# Mutating a nanobody against a DUF4265 protein

The target was a DUF4265 domain-containing protein from Streptosporangiaceae.

Target sequence: MTVSDRVKVLFHLDRDEDGWPPVGAESVWGELTEDPHVVRLANVPFFVCGVAWGDEVRIRQADAGGLREYESLVRESGHSTVRIVFHDEACVAEVRARLADLGCDWEGVSAFPNLIAVNIPSELPYGRLRAWLDENRAAGLFDFEEGCISDRHRAAWQQVNQ

Starting nanobody: QVQLQESGGGLEQPGGSLRLSCATSGVIPLLLEMGWYRQAPGKQRELVATFAYLEDPEYADFVEGRFTISRDNAKNTVYLQMNGLRPEDTAVYYCHAEVSRGFRPPRENYWGQGTQVTVSS

Modelled complex:
Amino acid sequence: MTVSDRVKVLFHLDRDEDGWPPVGAESVWGELTEDPHVVRLANVPFFVCGVAWGDEVRIRQADAGGLREYESLVRESGHSTVRIVFHDEACVAEVRARLADLGCDWEGVSAFPNLIAVNIPSELPYGRLRAWLDENRAAGLFDFEEGCISDRHRAAWQQVNQ
Amino acid sequence: QVQLQESGGGLEQPGGSLRLSCATSGVIPLLLEMGWYRQAPGKQRELVATFAYLEDPEYADFVEGRFTISRDNAKNTVYLQMNGLRPEDTAVYYCHAEVSRGFRPPRENYWGQGTQVTVSS
Repeated sequence: MTVSDRVKVLFHLDRDEDGWPPVGAESVWGELTEDPHVVRLANVPFFVCGVAWGDEVRIRQADAGGLREYESLVRESGHSTVRIVFHDEACVAEVRARLADLGCDWEGVSAFPNLIAVNIPSELPYGRLRAWLDENRAAGLFDFEEGCISDRHRAAWQQVNQ
Repeated sequence: QVQLQESGGGLEQPGGSLRLSCATSGVIPLLLEMGWYRQAPGKQRELVATFAYLEDPEYADFVEGRFTISRDNAKNTVYLQMNGLRPEDTAVYYCHAEVSRGFRPPRENYWGQGTQVTVSS
């Protein structure tokens, strides 16, 4: 991928009554596709919900060279996103190592050093990862939320829990 | 547990300057907002300056451009540069932080113990 093939997609974020998420917009890197109105997301969405790495999204531009604004999801990649906020600094290295062993990538932002966004590859069985997340939350090591759970991961999770 | 420690107060002449610092310690899951408040003897605590993530700072009207709040994200430290000090700025200055442990309420508010600023008349 060259620099000329990467663009940013702007997502407007709706803040809830409690002020979450703490920002009104987020830009996510994407790769141009053959369709000039469709971009494939190329990093882990941090605050935005409902999209994940590799998703193809429709964008709109008011004029050439203007901002590419998210419009709708075109095709799900099958990846999912969860966010983790750490409560215990002692667990951070172990958690990151475990995520790496599972093939998950993660990203952070400098304003929230204890917050990471985690990409869950479509091939990873979500049920065991989710159980592990629940255990760490119950132990007080971190909190987490699901940013985007793909249909593939959701279907596999529901089958295991029935 | 989050702890806040102010420093930098002292005695100053009218028109002088002071720089207050607020250092944080402990695990800070999500630091949503930090600010400075002050309380003069016999008066209610009042906002001086505050900011939230990615927002421009807000200042009380009485600041009149004399004070500047700033932040060192790497150190989780906030500063208040106070210029053009006046006798009415005499007060105990408190650091405040709004913190969240997760993606939903409750939010937790933490206060420092305060640092005295005295401006002679």

The site combined target strands (including Arg83 to Val85, Leu115 and Asp143 to Glu146) with loops carrying Arg15, Trp20, Pro22, Phe47, His87 and Phe112. Numbering runs sequentially along each chain, without an antibody scheme, and all mutations were in the binder. However plausible, the structures and binding effects here were computed, not measured.

## Trial 1

Given Leu54Tyr and Glu98Arg, the model expected improved binding. In CDR2, Leu54 had packed against target Val23, and the broader tyrosine also reached Pro22. In CDR3, Glu98 had no steady contact, while Arg98 grazed target Asp18, although binder Arg107 lost its hydrogen bond there. Added packing or better charge matching may have helped. Both mutations entered the running best.

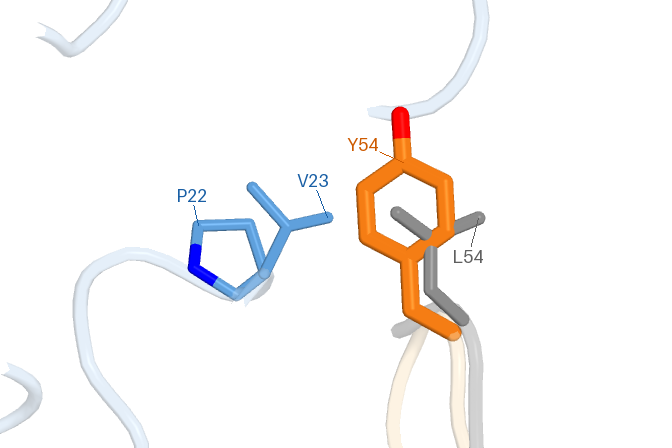
Leu54Tyr beside target Pro22 and Val23, with the old side chain gray, the new one orange and target residues blue. Each close-up shows one of several predicted models, with close polar atoms joined by dashes; the text goes by what most predictions agree on, which may be fewer bonds.

## Trial 2

The predicted effect of Tyr53Gly with Arg101Gln was about neutral. Glycine largely gave up CDR2 packing on target Ala111 and Phe112, but binder Tyr54 picked up Ala111 and Phe47, perhaps compensating. Of Arg101's contacts with target His87, glutamine retained only the backbone hydrogen bond. Neither was kept.

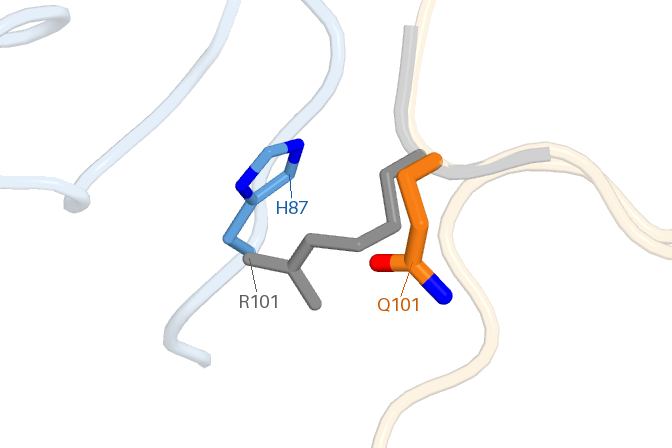
Arg101Gln beside target His87.

## Trial 3

With Leu30Phe and Arg101Gln, the binder was predicted to bind about as strongly. In CDR1, Leu30 had nestled among target Trp20, Val85, Phe112 and Leu115, and phenylalanine added Phe47. However, binder residues 27 to 29 lost contacts with target His87 and Asn114, and Gln101 again held only the backbone bond. The running best stayed.

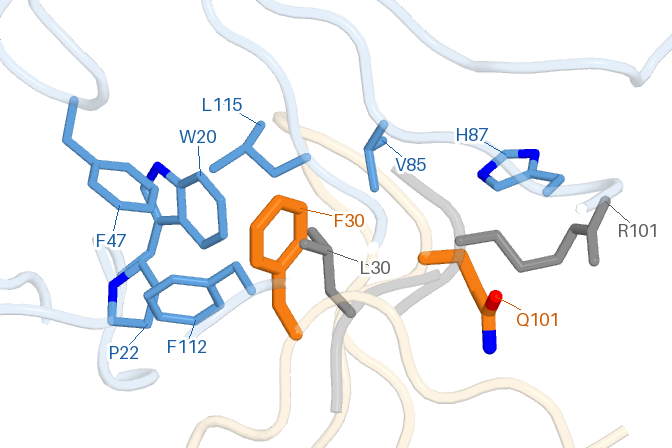
Leu30Phe and Arg101Gln with target Trp20, Phe47, His87 and Phe112.

## Trial 4

Once Leu30Phe and Ala52Pro were introduced, modelled binding remained much as before. Phe30 made the same trade as the pose shifted, while neither residue at position 52 made steady contact. Binder Phe103 gained a backbone hydrogen bond to target Asp143, but binder Arg104 approached target Arg137, a potentially repulsive pairing. Neither mutation was retained.

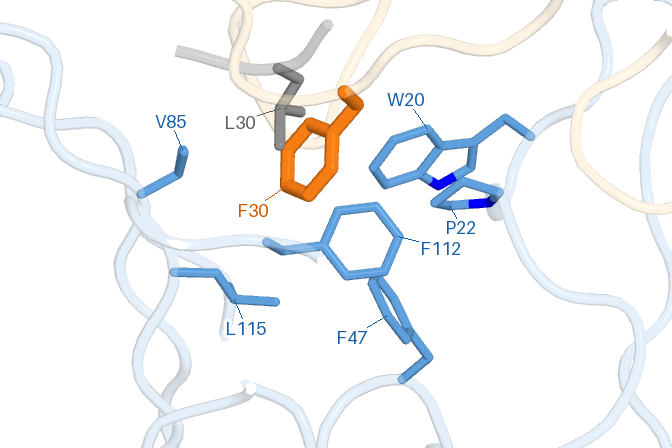
Leu30Phe among target Trp20, Phe47, Val85 and Phe112.

## Trial 5

For Ala52Pro with Arg101Gln, the computed result was a loss relative to the running best. Pro52 again lacked steady contact, and Gln101 gave up arginine's packing and extra hydrogen bond with target His87. Possibly nothing offset that loss this time. The pair was dropped.

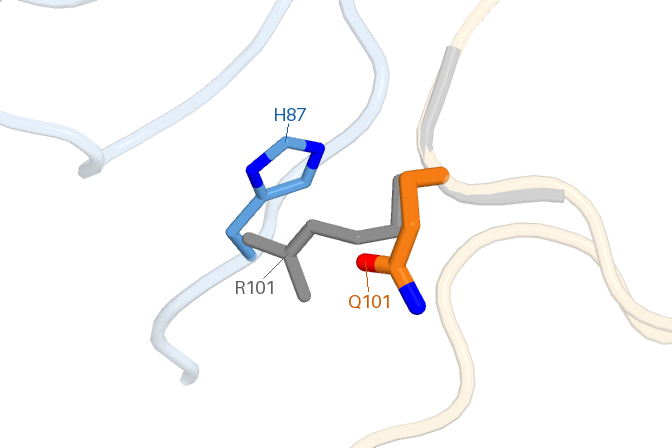
Arg101Gln next to target His87.

## Trial 6

Given Tyr53Gly and Arg104Tyr, the model expected essentially unaltered binding. Removing the ring at 53 again cost packing, while binder Tyr54 gained target Phe47, Val109 and Ala111. Unlike Arg104, Tyr104 hydrogen-bonded to target Glu145, but binder Phe103 stopped packing on target Asp143. Neither was carried forward.

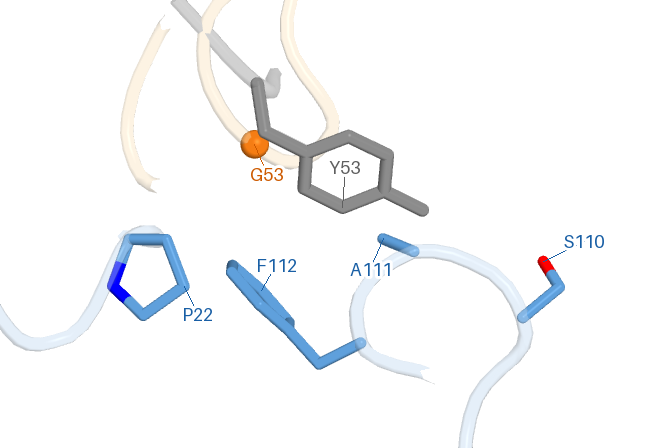
Tyr53Gly near target Pro22, Ala111 and Phe112.

## Trial 7

Pro29Ile with Arg107Tyr had an unfavorable predicted effect. Ile29 kept proline's packing on target His87 and added a backbone hydrogen bond to Asn114, though binder Val27 lost its His87 packing. Tyr107 packed on target Asp18, which arginine had only brushed. Removing positive charge near that acidic loop may have hurt, but the contacts gave no clear explanation. Both were discarded.

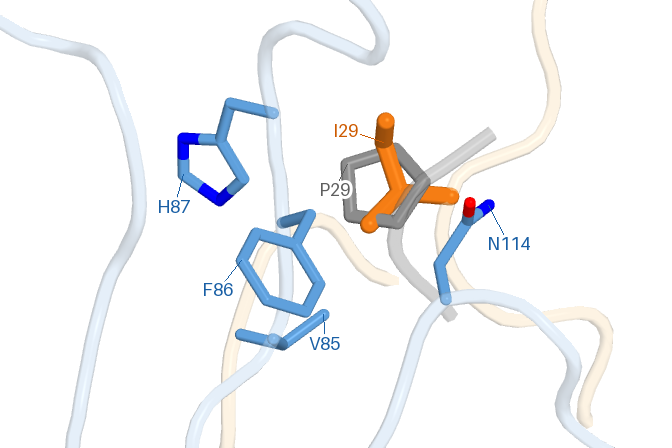
Pro29Ile beside target His87 and Asn114.

## Trial 8

Carrying Tyr54Gly and Arg101Leu, the binder was expected to bind less strongly. Glycine abandoned the packing on target Pro22 and Val23, and leucine kept only the backbone bond to target His87. Either loss could have mattered, and the running best stood.

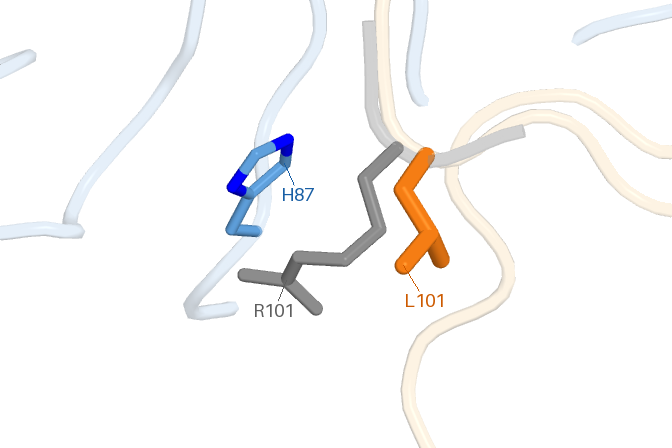
Arg101Leu beside target His87.

## Trial 9

With Leu30Phe and Arg104Tyr in place, the binder was predicted to hold the target more tightly. Phe30 added target Pro22 and Phe47 to leucine's contacts, and Tyr104 packed on target Glu145, where arginine had made no steady contact. The pose shifted, trading the His87 and Asn114 contacts of binder residues 27 to 29 for binder Leu32 packing on target Gly19 and Pro22. Each mutation had appeared in neutral pairs, suggesting that the combination mattered. This became the running best.

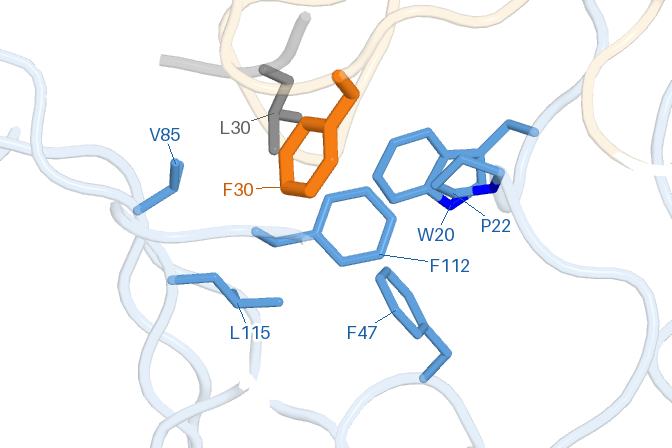
Leu30Phe among target Trp20, Pro22, Phe47 and Phe112.

## Trial 10

For Leu32Phe with Tyr104Arg, the prediction was a large loss. Leu32 had rested on target Gly19, Trp20 and Pro22, and Tyr104 on Glu145, but the variant could not be placed reliably. Arg104 had been tolerated alongside Phe30 earlier, so crowding by Phe32 was a reasonable suspicion. Neither was kept.

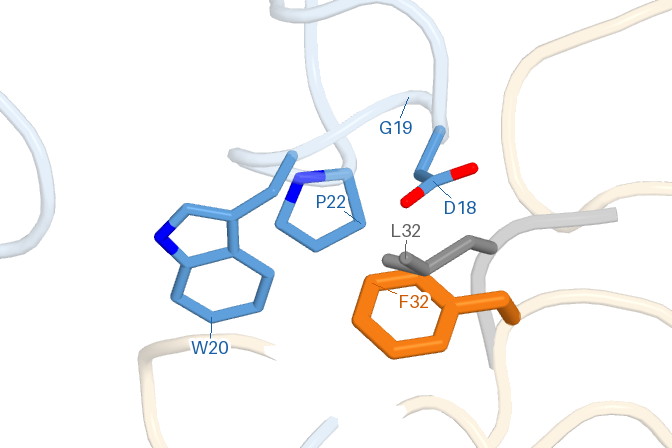
Leu32Phe near target Gly19, Trp20 and Pro22.

## Trial 11

Given Val27Ile and Phe30Lys, the model expected greatly diminished binding, with no dependable pose. Val27 had only skimmed target Asn114, whereas Phe30 had filled a hydrophobic patch. Burying lysine's charge there seemed the likelier problem. The pair was dropped.

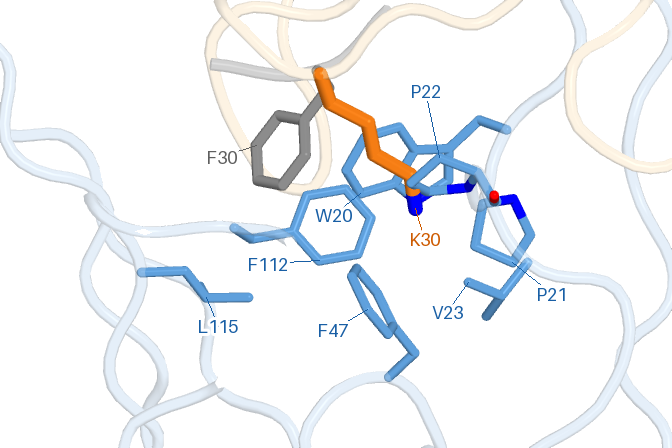
Phe30Lys, laid onto the earlier design's pose, near target Trp20, Phe47 and Phe112.

## Trial 12

The computed effect of Arg101Gly with Phe103Tyr was strongly unfavorable, leaving the pose uncertain. Arg101 had made a backbone bond to target His87, and Phe103 had packed against target Trp20, Leu115 and the strands around Val85 and Phe144. An added hydroxyl might not have fitted, or glycine might have loosened CDR3. Both were discarded.

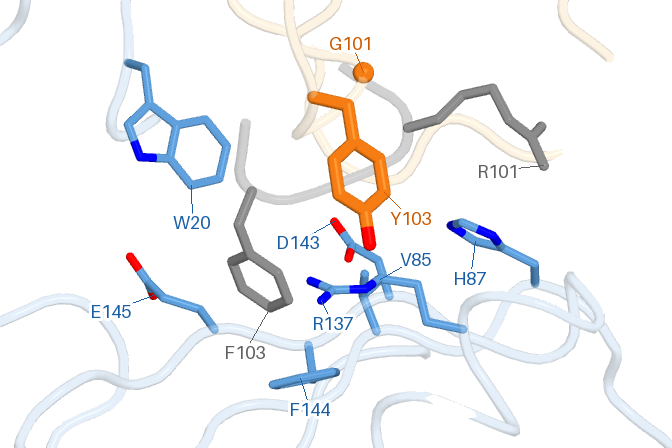
Phe103Tyr and Arg101Gly, laid onto the earlier design's pose, near target Trp20, His87 and Phe144.

## Trial 13

With Ala52Pro and Tyr53Gly, the binder was predicted to bind more strongly. Both positions only grazed the target before and after, so the changes lay with their neighbors. Binder Tyr54 gained a backbone-to-backbone hydrogen bond with target Pro22 and packing on Phe112. Binder Glu55 exchanged its salt bridge with target Arg15 for a hydrogen bond to the Gly24 backbone. Rigid proline beside flexible glycine plausibly reshaped CDR2, although neither had yielded a gain in earlier pairings. Both joined the running best.

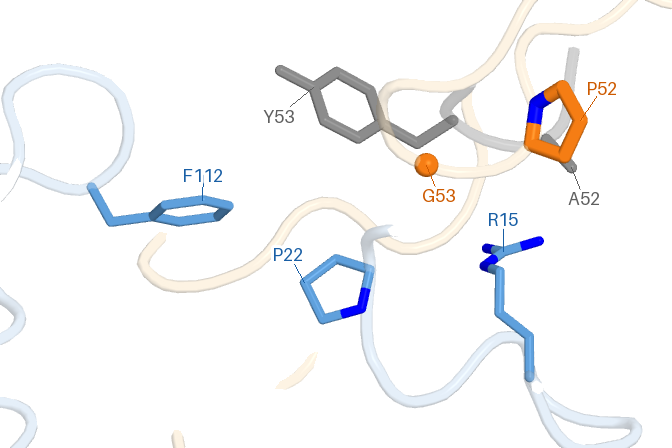
Tyr53Gly and Ala52Pro near target Arg15, Pro22 and Phe112.

## Trial 14

Once Leu32Glu and Gly102Ala were introduced, modelled binding was far looser and no credible pose emerged. Glutamate replaced a leucine packed on target Gly19, Trp20 and Pro22, bringing negative charge toward an acidic loop. Gly102 had lain close to target Trp20 and Val85, perhaps leaving no room for a methyl group. Neither was retained.

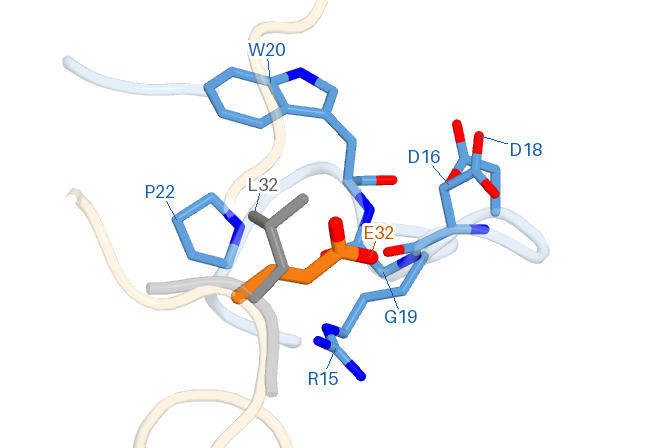
Leu32Glu, laid onto the earlier design's pose, near target Asp18, Trp20 and Pro22.

## Trial 15

For the reversions Phe30Leu and Gly53Tyr, the computed result was a large loss. Leu30 no longer reached target Phe47, while Tyr53 packed on target Ala111. The pose shifted, restoring the old contacts of binder residues 27 to 29 but costing binder Leu32 its hold on target Arg15, Gly19 and Pro22. That hold appeared the more valuable, and the running best stayed.

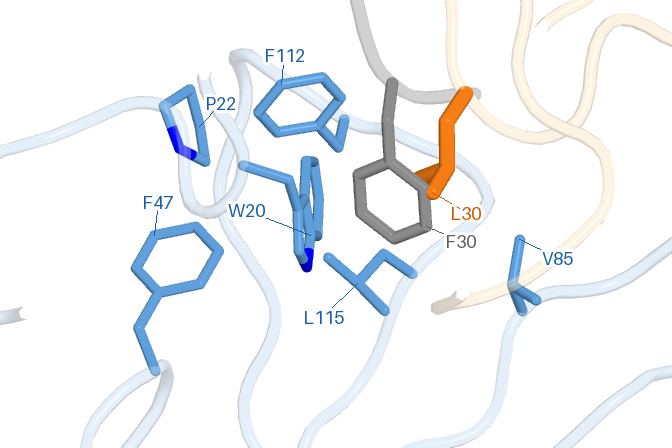
Phe30Leu among target Trp20, Phe47, Val85 and Phe112.

## Trial 16

Given Pro52Tyr and Glu55Thr, the model expected diminished binding. Tyr52 gained a backbone hydrogen bond to target Arg15, but binder Leu32 lost its own. The shorter Thr55 gave up glutamate's contacts with target Val23 and Gly24, and binder Tyr54 stopped packing on target Pro22. CDR2 apparently fitted less well, and both were dropped.

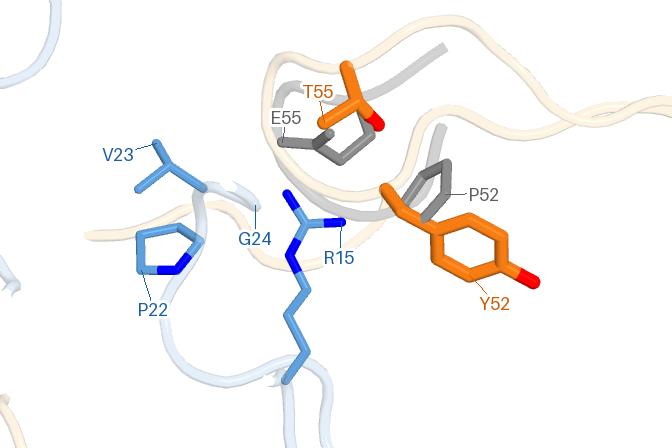
Glu55Thr and Pro52Tyr near target Arg15, Pro22, Val23 and Gly24.

## Trial 17

Val27Phe with Gly102Ile had a strongly unfavorable predicted effect, with no trustworthy pose. Val27 had been marginal, near target Asn114. As with alanine, a side chain at 102 may have crowded the CDR3 turn, but neither position was tested alone. The running best stood.

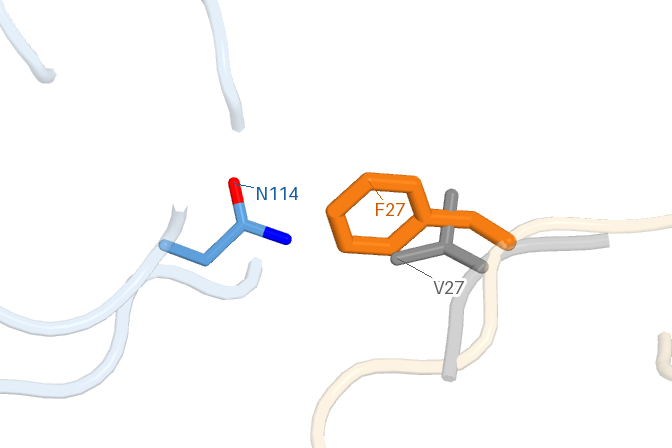
Val27Phe, laid onto the earlier design's pose, near target Asn114.

## Trial 18

Carrying Leu31Thr and Tyr54Arg, the binder was expected to bind far less strongly, and its placement was unresolved. Leu31 had merely brushed target Pro22, whereas Tyr54 had covered Pro22, Val23 and Phe112. Arginine probably suited that nonpolar surface poorly. Neither was kept.

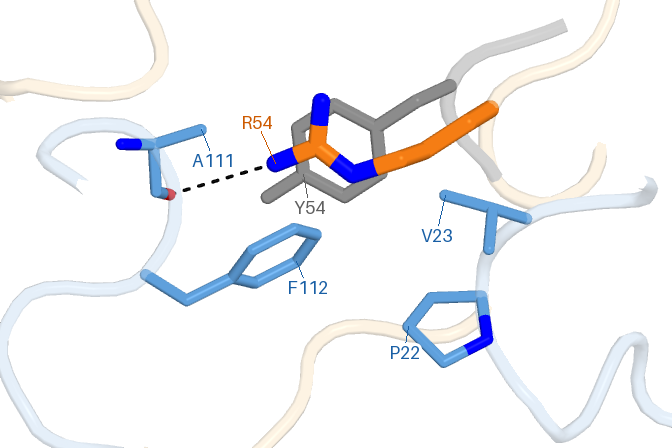
Tyr54Arg near target Pro22, Val23 and Phe112.

## What this target wants

The overall best came from trial 13 and carried Leu30Phe, Ala52Pro, Tyr53Gly, Leu54Tyr, Glu98Arg and Arg104Tyr. It was predicted to bind far better than the start, with a confidently modelled interface.

Final nanobody: QVQLQESGGGLEQPGGSLRLSCATSGVIPFLLEMGWYRQAPGKQRELVATFPGYEDPEYADFVEGRFTISRDNAKNTVYLQMNGLRPEDTAVYYCHARVSRGFYPPRENYWGQGTQVTVSS

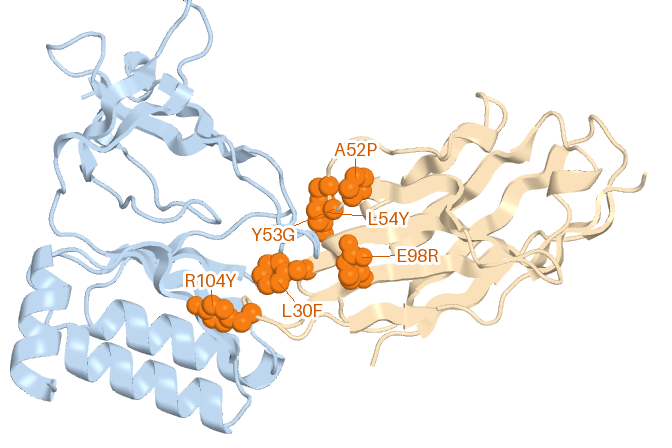
The final complex, with the target pale blue, the binder pale orange and side chains differing from the start as orange spheres.

The predictions favored nonpolar packing around target Trp20, with binder Phe30 reaching Phe47 and Phe112, Phe103 lying against the strands, and Leu32 resting on Gly19 to Pro22. In CDR2 they favored Pro52 and Gly53 together, Tyr54 over target Pro22 and Val23, and Glu55 reaching the Gly24 backbone. At the rim, binder Arg98 and Arg107 met target Asp18, Tyr104 packed on Glu145, and Arg101 held His87 through a backbone bond.

Because mutations came in pairs, the warnings remain inferences. The predictions argued against lysine at binder position 30, extra bulk or negative charge at 32, glycine or arginine at 54, any side chain at 102, and possibly even a hydroxyl on Phe103.